Engineer: The target is a bacterial PASTA domain-containing protein: MAVQGTPTVSGGQTTGTLSCAGPASSALADLTAMLNEAGYETKWELTGTDDLNRTATLVGSTASSELRATIDDADGMCQQVRFTYTD

The starting minibinder is: SPEELARRLAERPGGKDPELDDRYFERAQRAFERLRRAREEGASPETIARAEREYEAAQRDFTEVAPENA

The predicted pose of the binder on its target:
Amino acid sequence: MAVQGTPTVSGGQTTGTLSCAGPASSALADLTAMLNEAGYETKWELTGTDDLNRTATLVGSTASSELRATIDDADGMCQQVRFTYTD
Amino acid sequence: SPEELARRLAERPGGKDPELDDRYFERAQRAFERLRRAREEGASPETIARAEREYEAAQRDFTEVAPENA
């Protein structure tokens, strides 16, 4: 995954998009592992409304910061990851 | 930093067993759908609580498998 375009920064919040390829389940697993390695505690939830258009949200947090990532899933494949980082 | 996190993601080789990751993710999706339907249909509090516990268990299973597999 790589940052797509230029993230927007305002008031200690950074919003951006990561490009992704492959299964959405793999993207979620990779993000979780990376955040855990970086010292974040992680939790995730499903938020989609049907089997074909599912969204998983991953939240990584420390005492002072939060990364919220939304993984857009179409037919099991990761379309993009939208993130908001707050510190 | 978000830039450091994104750089580290770009360098990761991906999961070792993507089929296992997908299997657990699908289990969580099915449990979530059962929970969502139970809430929409006005199921009993006991039925909703059971569906919530099943969804939470499926979430934990994926979370425990995913870091080990990546």
């Amino acid at each position: 995954m790589a940052v797509q375009g230029t993230p927007t920064v305002s008031g200690g919040q950074t919003t951006g998009t990561l490009s992704c390829a492959g299964p959405a389940s793999s993207a979620l697993a990779d993000l979780t592992a990376m955040l855990n390695e970086a010292g974040y505690e992680t939790k995730w939830e499903l938020t989609g409304t049907d089997d074909l258009n599912r969204t998983a949200t991953l939240v990584g947090s420390t005492a002072s910061s939060e990364l919220r990532a939304t993984i857009d899933d179409a037919d099991g494949m990761c379309q993009q990851v939208r993130f908001t980082y707050t510190d | 930093s978000p830039e450091e996190l994104a750089r580290r993601l770009a360098e990761r080789p991906g999961g070792k067993d993507p089929e296992l990751d997908d299997r657990y993710f699908e289990r969580a999706q099915r449990a979530f759908e059962r929970l969502r339907r139970a809430r929409e249909e006005g199921a009993s509090p006991e039925t909703i609580a059971r569906a919530e516990r099943e969804y939470e268990a499926a979430q934990r299973d994926f979370t425990e498998v995913a870091p080990e597999n990546a």

Analyst: All structures and binding effects here are inferred by computation rather than measured.

Engineer: What does G14M do in the binder's loop after helix 1?

Analyst: The design ranks about the same, so the template stays. Glycine only grazes the target's D30, and methionine finds no lasting partner.

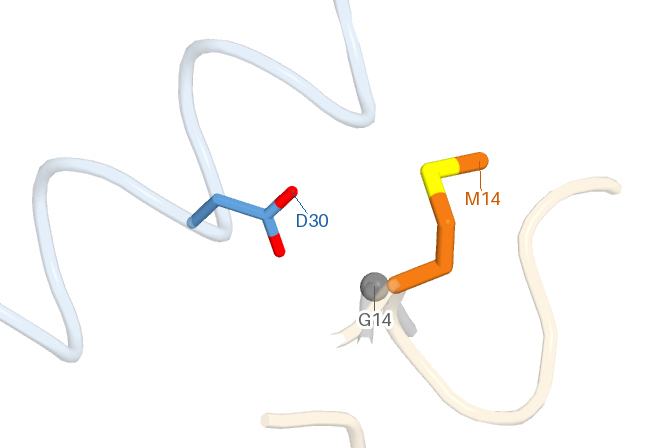
G14M near the target's D30, with the old side chain gray, the new one orange and target residues blue. Dashes in these pictures mark polar contacts in a single prediction; the discussion ignores those that don't recur across predictions.

Engineer: And R36M, in helix 2?

Analyst: Predicted affinity is essentially unchanged. Methionine rests against the target's T49, which arginine hardly reaches, but the added packing brings no clear benefit. R36 stays.

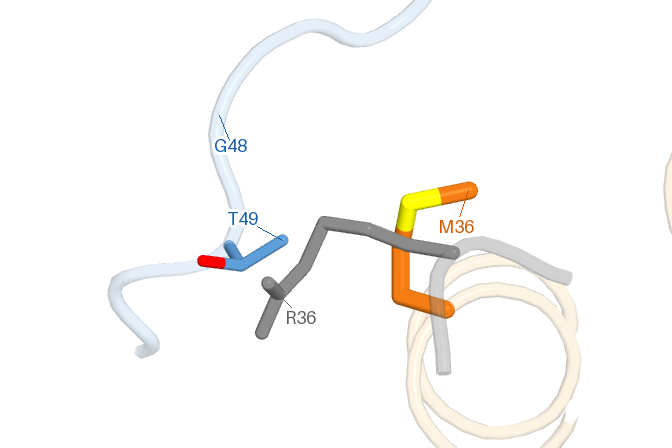
R36M with the target's G48 and T49.

Engineer: How does A28Y fare in the same helix?

Analyst: It ranks far worse and is dropped. The binder's alanine sits against the target's W44, and with tyrosine no reliable complex emerges. There is probably too little room for a ring.

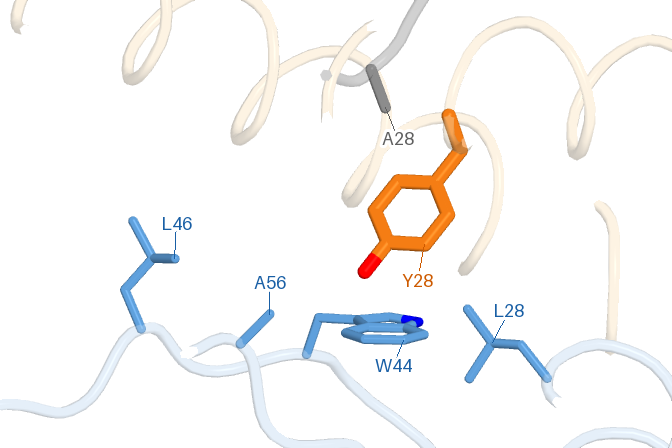
A28Y with the target's L28, W44, L46 and A56.

Engineer: What about D21W, early in helix 2?

Analyst: Predicted affinity decreases, so D21 stays. Aspartate lies against the target's A29, while the tryptophan design has no dependable placement. Its bulk may fit poorly beside that target helix.

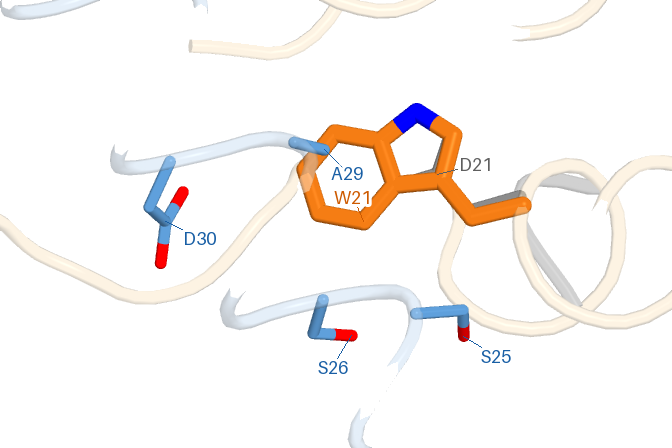
D21W with the target's S25, S26, A29 and D30.

Engineer: Suppose F25I in helix 2 comes with Q59N in helix 3.

Analyst: That design is far inferior by the score and is set aside. The binder's F25 covers the target's S25, L28, W44, L46 and A56, a largely hydrophobic patch. Q59 lies against the target's W44 and hydrogen-bonds to its backbone. Both replacements have less reach, but the binding arrangement becomes uncertain, and neither can be blamed alone.

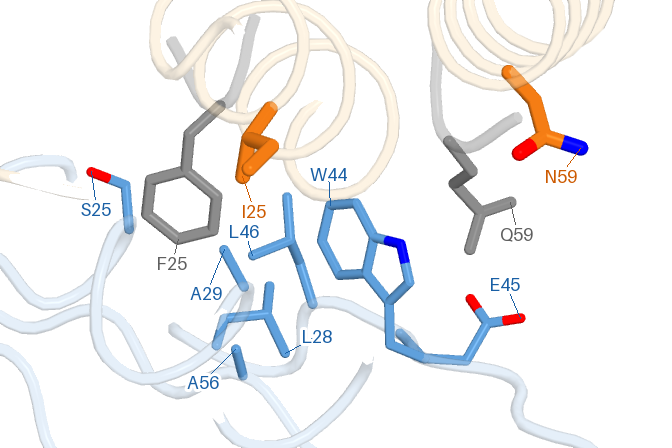
F25I and Q59N, laid onto the earlier pose, with target residues including L28, W44 and L46.

Engineer: And Y55S with Q59K, both in helix 3?

Analyst: The pair is predicted to bind much more weakly, leaving the template in place. The binder's Y55 hydrogen-bonds to the target's E45 and the backbone of L46, along the same strand Q59 holds. Serine is probably too short, and lysine cannot accept a hydrogen bond as glutamine can. With no clear pose, their effects remain entangled.

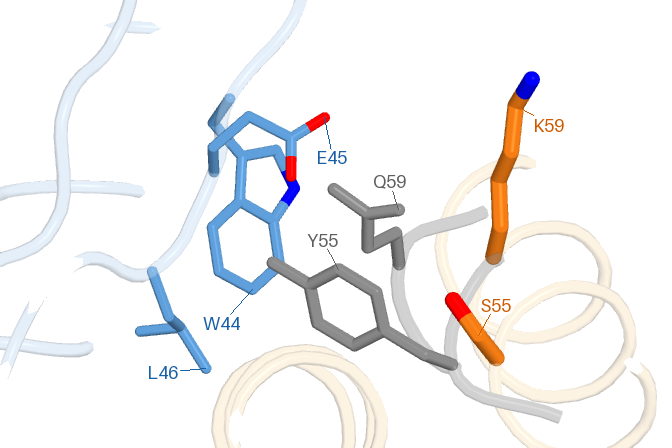
Y55S and Q59K, laid onto the earlier pose, with the target's W44, E45 and L46.

Engineer: What happens with R12K in the loop?

Analyst: The ranking holds about level, and R12 stays. Lysine keeps the salt bridge to the target's E37 but gives up arginine's packing against M34, so either positive side chain seems adequate.

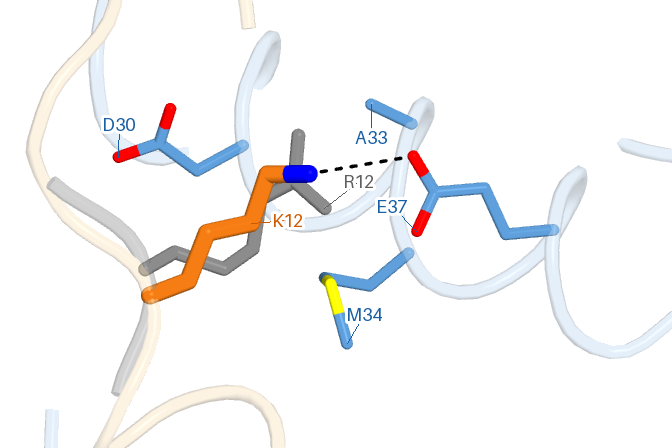
R12K with the target's D30, A33, M34 and E37.

Engineer: How about Q59M by itself?

Analyst: Predicted affinity decreases sharply, so glutamine remains. Methionine is similar in size but lacks the amide that bonds to the backbone of the target's W44, and the design has no trustworthy pose. An amide at the right reach appears important, which would also fit the asparagine and lysine designs.

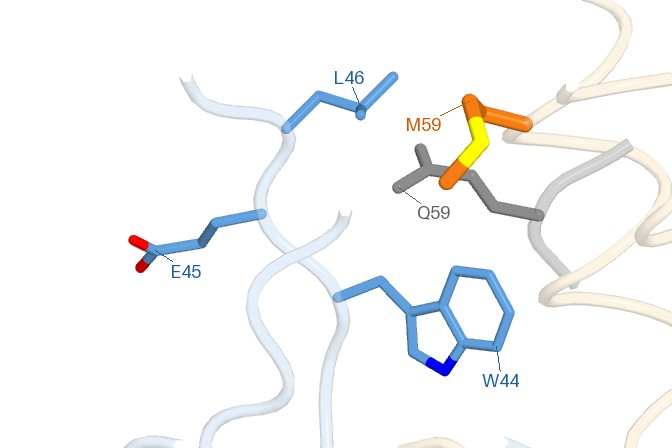
Q59M with the target's W44, E45 and L46.

Engineer: What do F25A and A28L do together in helix 2?

Analyst: They rank far worse and are not kept. Both original residues touch the target's W44, and the variant cannot be placed with confidence. Removing the ring could leave a hollow, and leucine could crowd the tryptophan, but this design cannot separate the two.

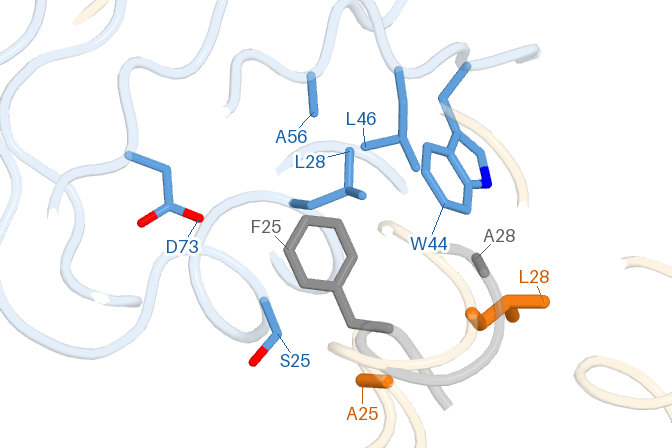
F25A and A28L, laid onto the earlier pose, with target residues including L28, W44 and L46.

Engineer: And Q29V, also in helix 2?

Analyst: Predicted affinity increases greatly, and this becomes the template. Glutamine packs against the target's L46 and R54 and hydrogen-bonds to R54. Valine keeps the packing without the bond, suggesting that a compact nonpolar group better suits the leucine and arginine's hydrocarbon stem. Helix 1 contacts shift too: the binder's L5 gains the target's Y85, and R8 gains M34 and A38.

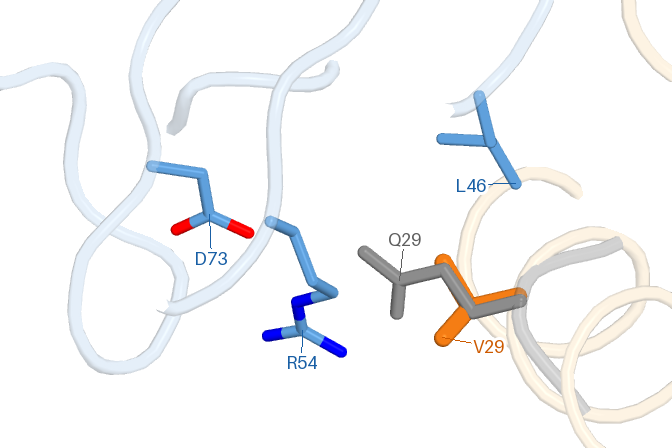
Q29V with the target's L46, R54 and D73.

Engineer: On that template, what does Y55Q do?

Analyst: It is predicted to bind far more weakly, so tyrosine stays. The bonds to the target's E45 and L46 backbone vanish, and glutamine makes no stable contact. The binder's Q59 also loses a hydrogen bond it makes to E45 in this template. As with serine, polarity without tyrosine's rigid reach seems insufficient.

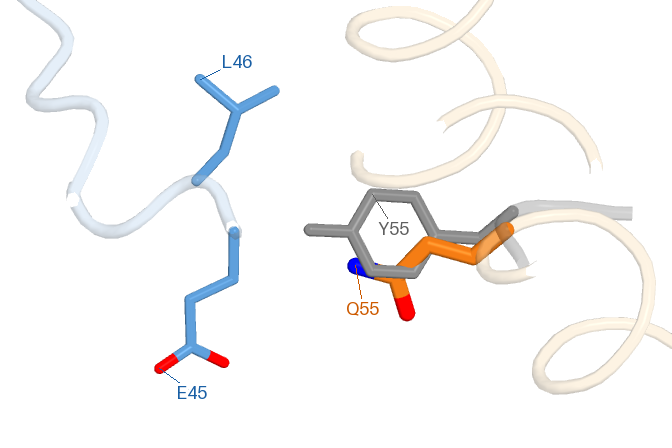
Y55Q with the target's E45 and L46.

Engineer: What about F62I in helix 3?

Analyst: By the score it is far inferior, and it is discarded. Phenylalanine spans the target's L28, A29 and W44, whereas isoleucine misses A29. Nearby contacts rearrange, with the binder's F25 leaving the target's L28 and D22 losing its hydrogen bond to the target's S25. A broad ring probably fills this space better than a branched chain.

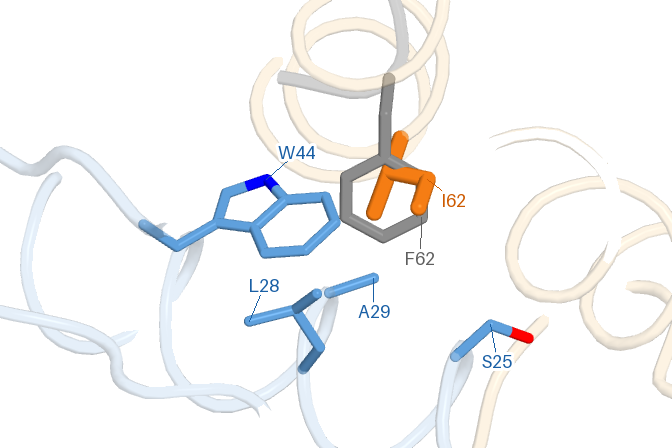
F62I with the target's S25, L28, A29 and W44.

Engineer: And V29T combined with F62V?

Analyst: The design ranks far worse, and the template stands. No convincing complex is predicted. Threonine brings a hydroxyl to the site against the target's L46, while valine removes the ring beside W44. The isoleucine result makes position 62 a suspect, but threonine's share is unknown.

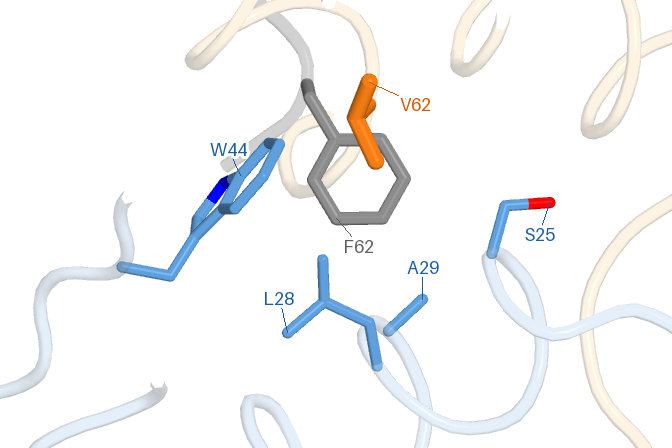
F62V with the target's S25, L28, A29 and W44.

Engineer: How does L5R in helix 1 fare with E26M in helix 2?

Analyst: Predicted affinity decreases steeply, and neither is adopted. In the template, the binder's L5 nestles among the target's M34, L35, Y40 and Y85, and E26 forms a salt bridge with R54. The changes put charge on a hydrophobic site and remove it from an ion pair. Either could matter, and the variant's position is unresolved.

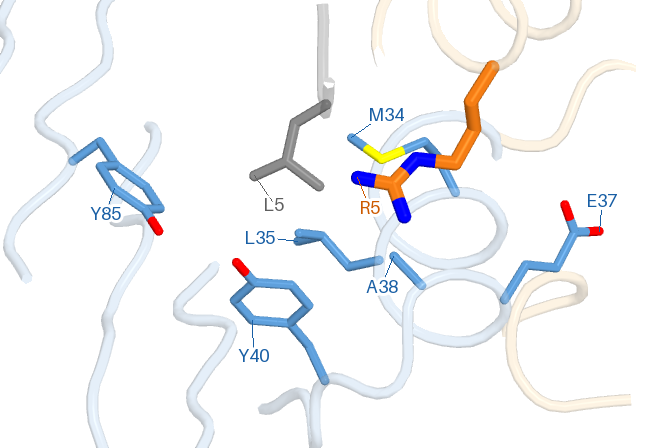
L5R, laid onto the earlier pose, with target residues including M34, L35, Y40 and Y85.

Engineer: What about D22E with E33W, both in helix 2?

Analyst: There is little difference by the score, so the template is retained. Glutamate keeps aspartate's hydrogen bond to the target's S25 and adds a salt bridge to R54, but the binder's E26 loses its own. Tryptophan lies against the target's T49, D50 and D51, where E33 has no regular partner. Trading salt bridges and covering a polar surface may offer little net gain.

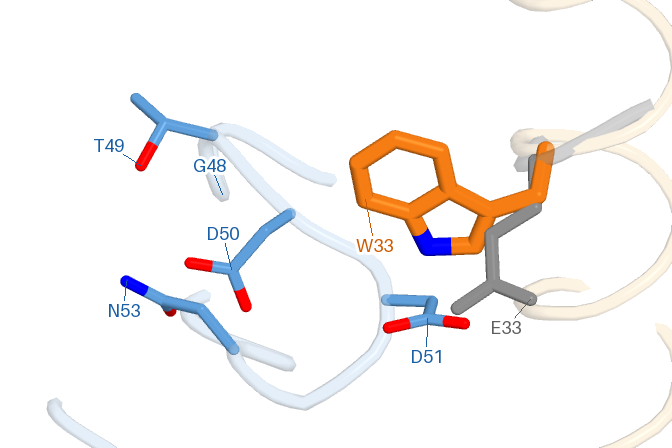
E33W with the target's G48, T49, D50, D51 and N53.

Engineer: And F62Y with P67V, in helix 3?

Analyst: This design is predicted to bind much more tightly and becomes the template. Tyrosine preserves the ring's packing against the target's L28, A29 and W44, and adds hydrogen bonds to the backbone of S25 and A29. Valine, like proline, only brushes the target's T32 and N36. The contacts point toward tyrosine, but neither change is isolated, and replacing proline could also affect the helix.

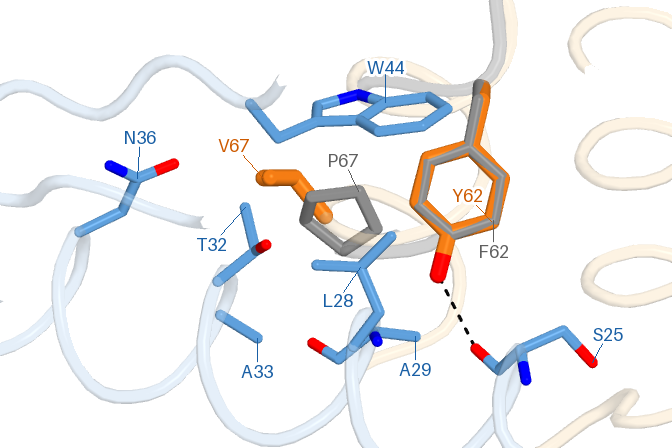
F62Y and P67V with target residues including S25, L28, A29, T32, N36 and W44.

Engineer: What does D22Y do there?

Analyst: Predicted affinity stays about the same, and D22 remains. Tyrosine exchanges aspartate's hydrogen bond and packing with the target's S25 for packing against P23, so that bond appears dispensable.

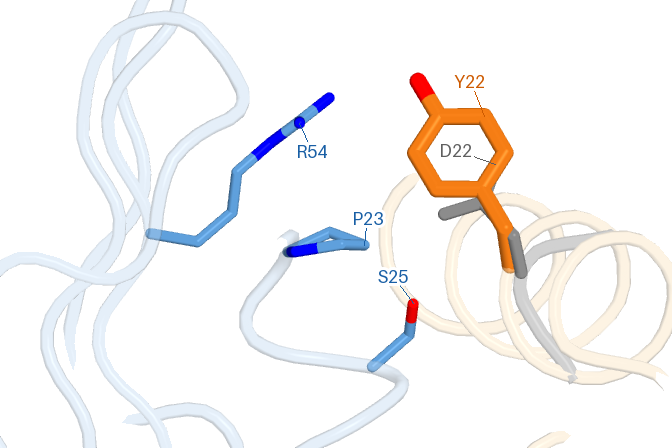
D22Y with the target's P23, S25 and R54.

Engineer: Which design is best overall?

Analyst: The one carrying Q29V, F62Y and P67V, which ranks far better than the start and has a confidently modelled interface: SPEELARRLAERPGGKDPELDDRYFERAVRAFERLRRAREEGASPETIARAEREYEAAQRDYTEVAVENA

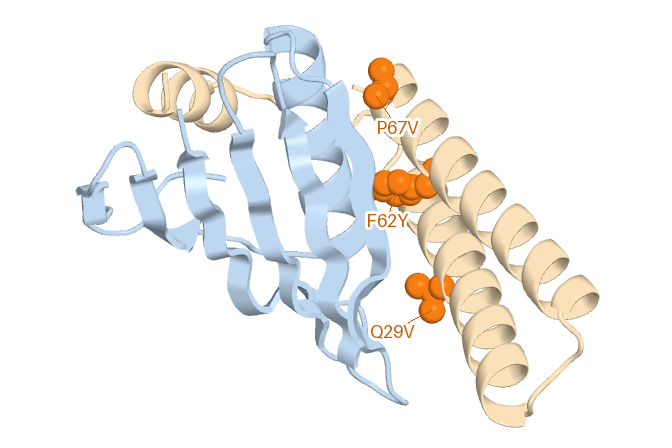
The final complex, target pale blue and binder pale orange, with side chains that differ from the start as orange spheres.

Engineer: What does this target want from a binder?

Analyst: The predictions favor a close fit around the target's L28, W44 and L46. On the binder, that means an aromatic ring at 62, with tyrosine in the best design, a small residue at 28 and a compact nonpolar one at 29. Y55 and Q59 supply hydrogen bonds along the target's W44 to L46 strand. The binder's F25 and L5 cover hydrophobic patches and look worth keeping, though each changes only alongside another residue. Either arginine or lysine at 12 pairs with the target's E37.

The predictions disfavor bulk at binder positions 21 and 28, losing the ring at 62, and replacing Y55 or Q59. Positions 14, 22, 33 and 36 tolerate the changes tried, but extra contacts at those edges bring no clear predicted gain.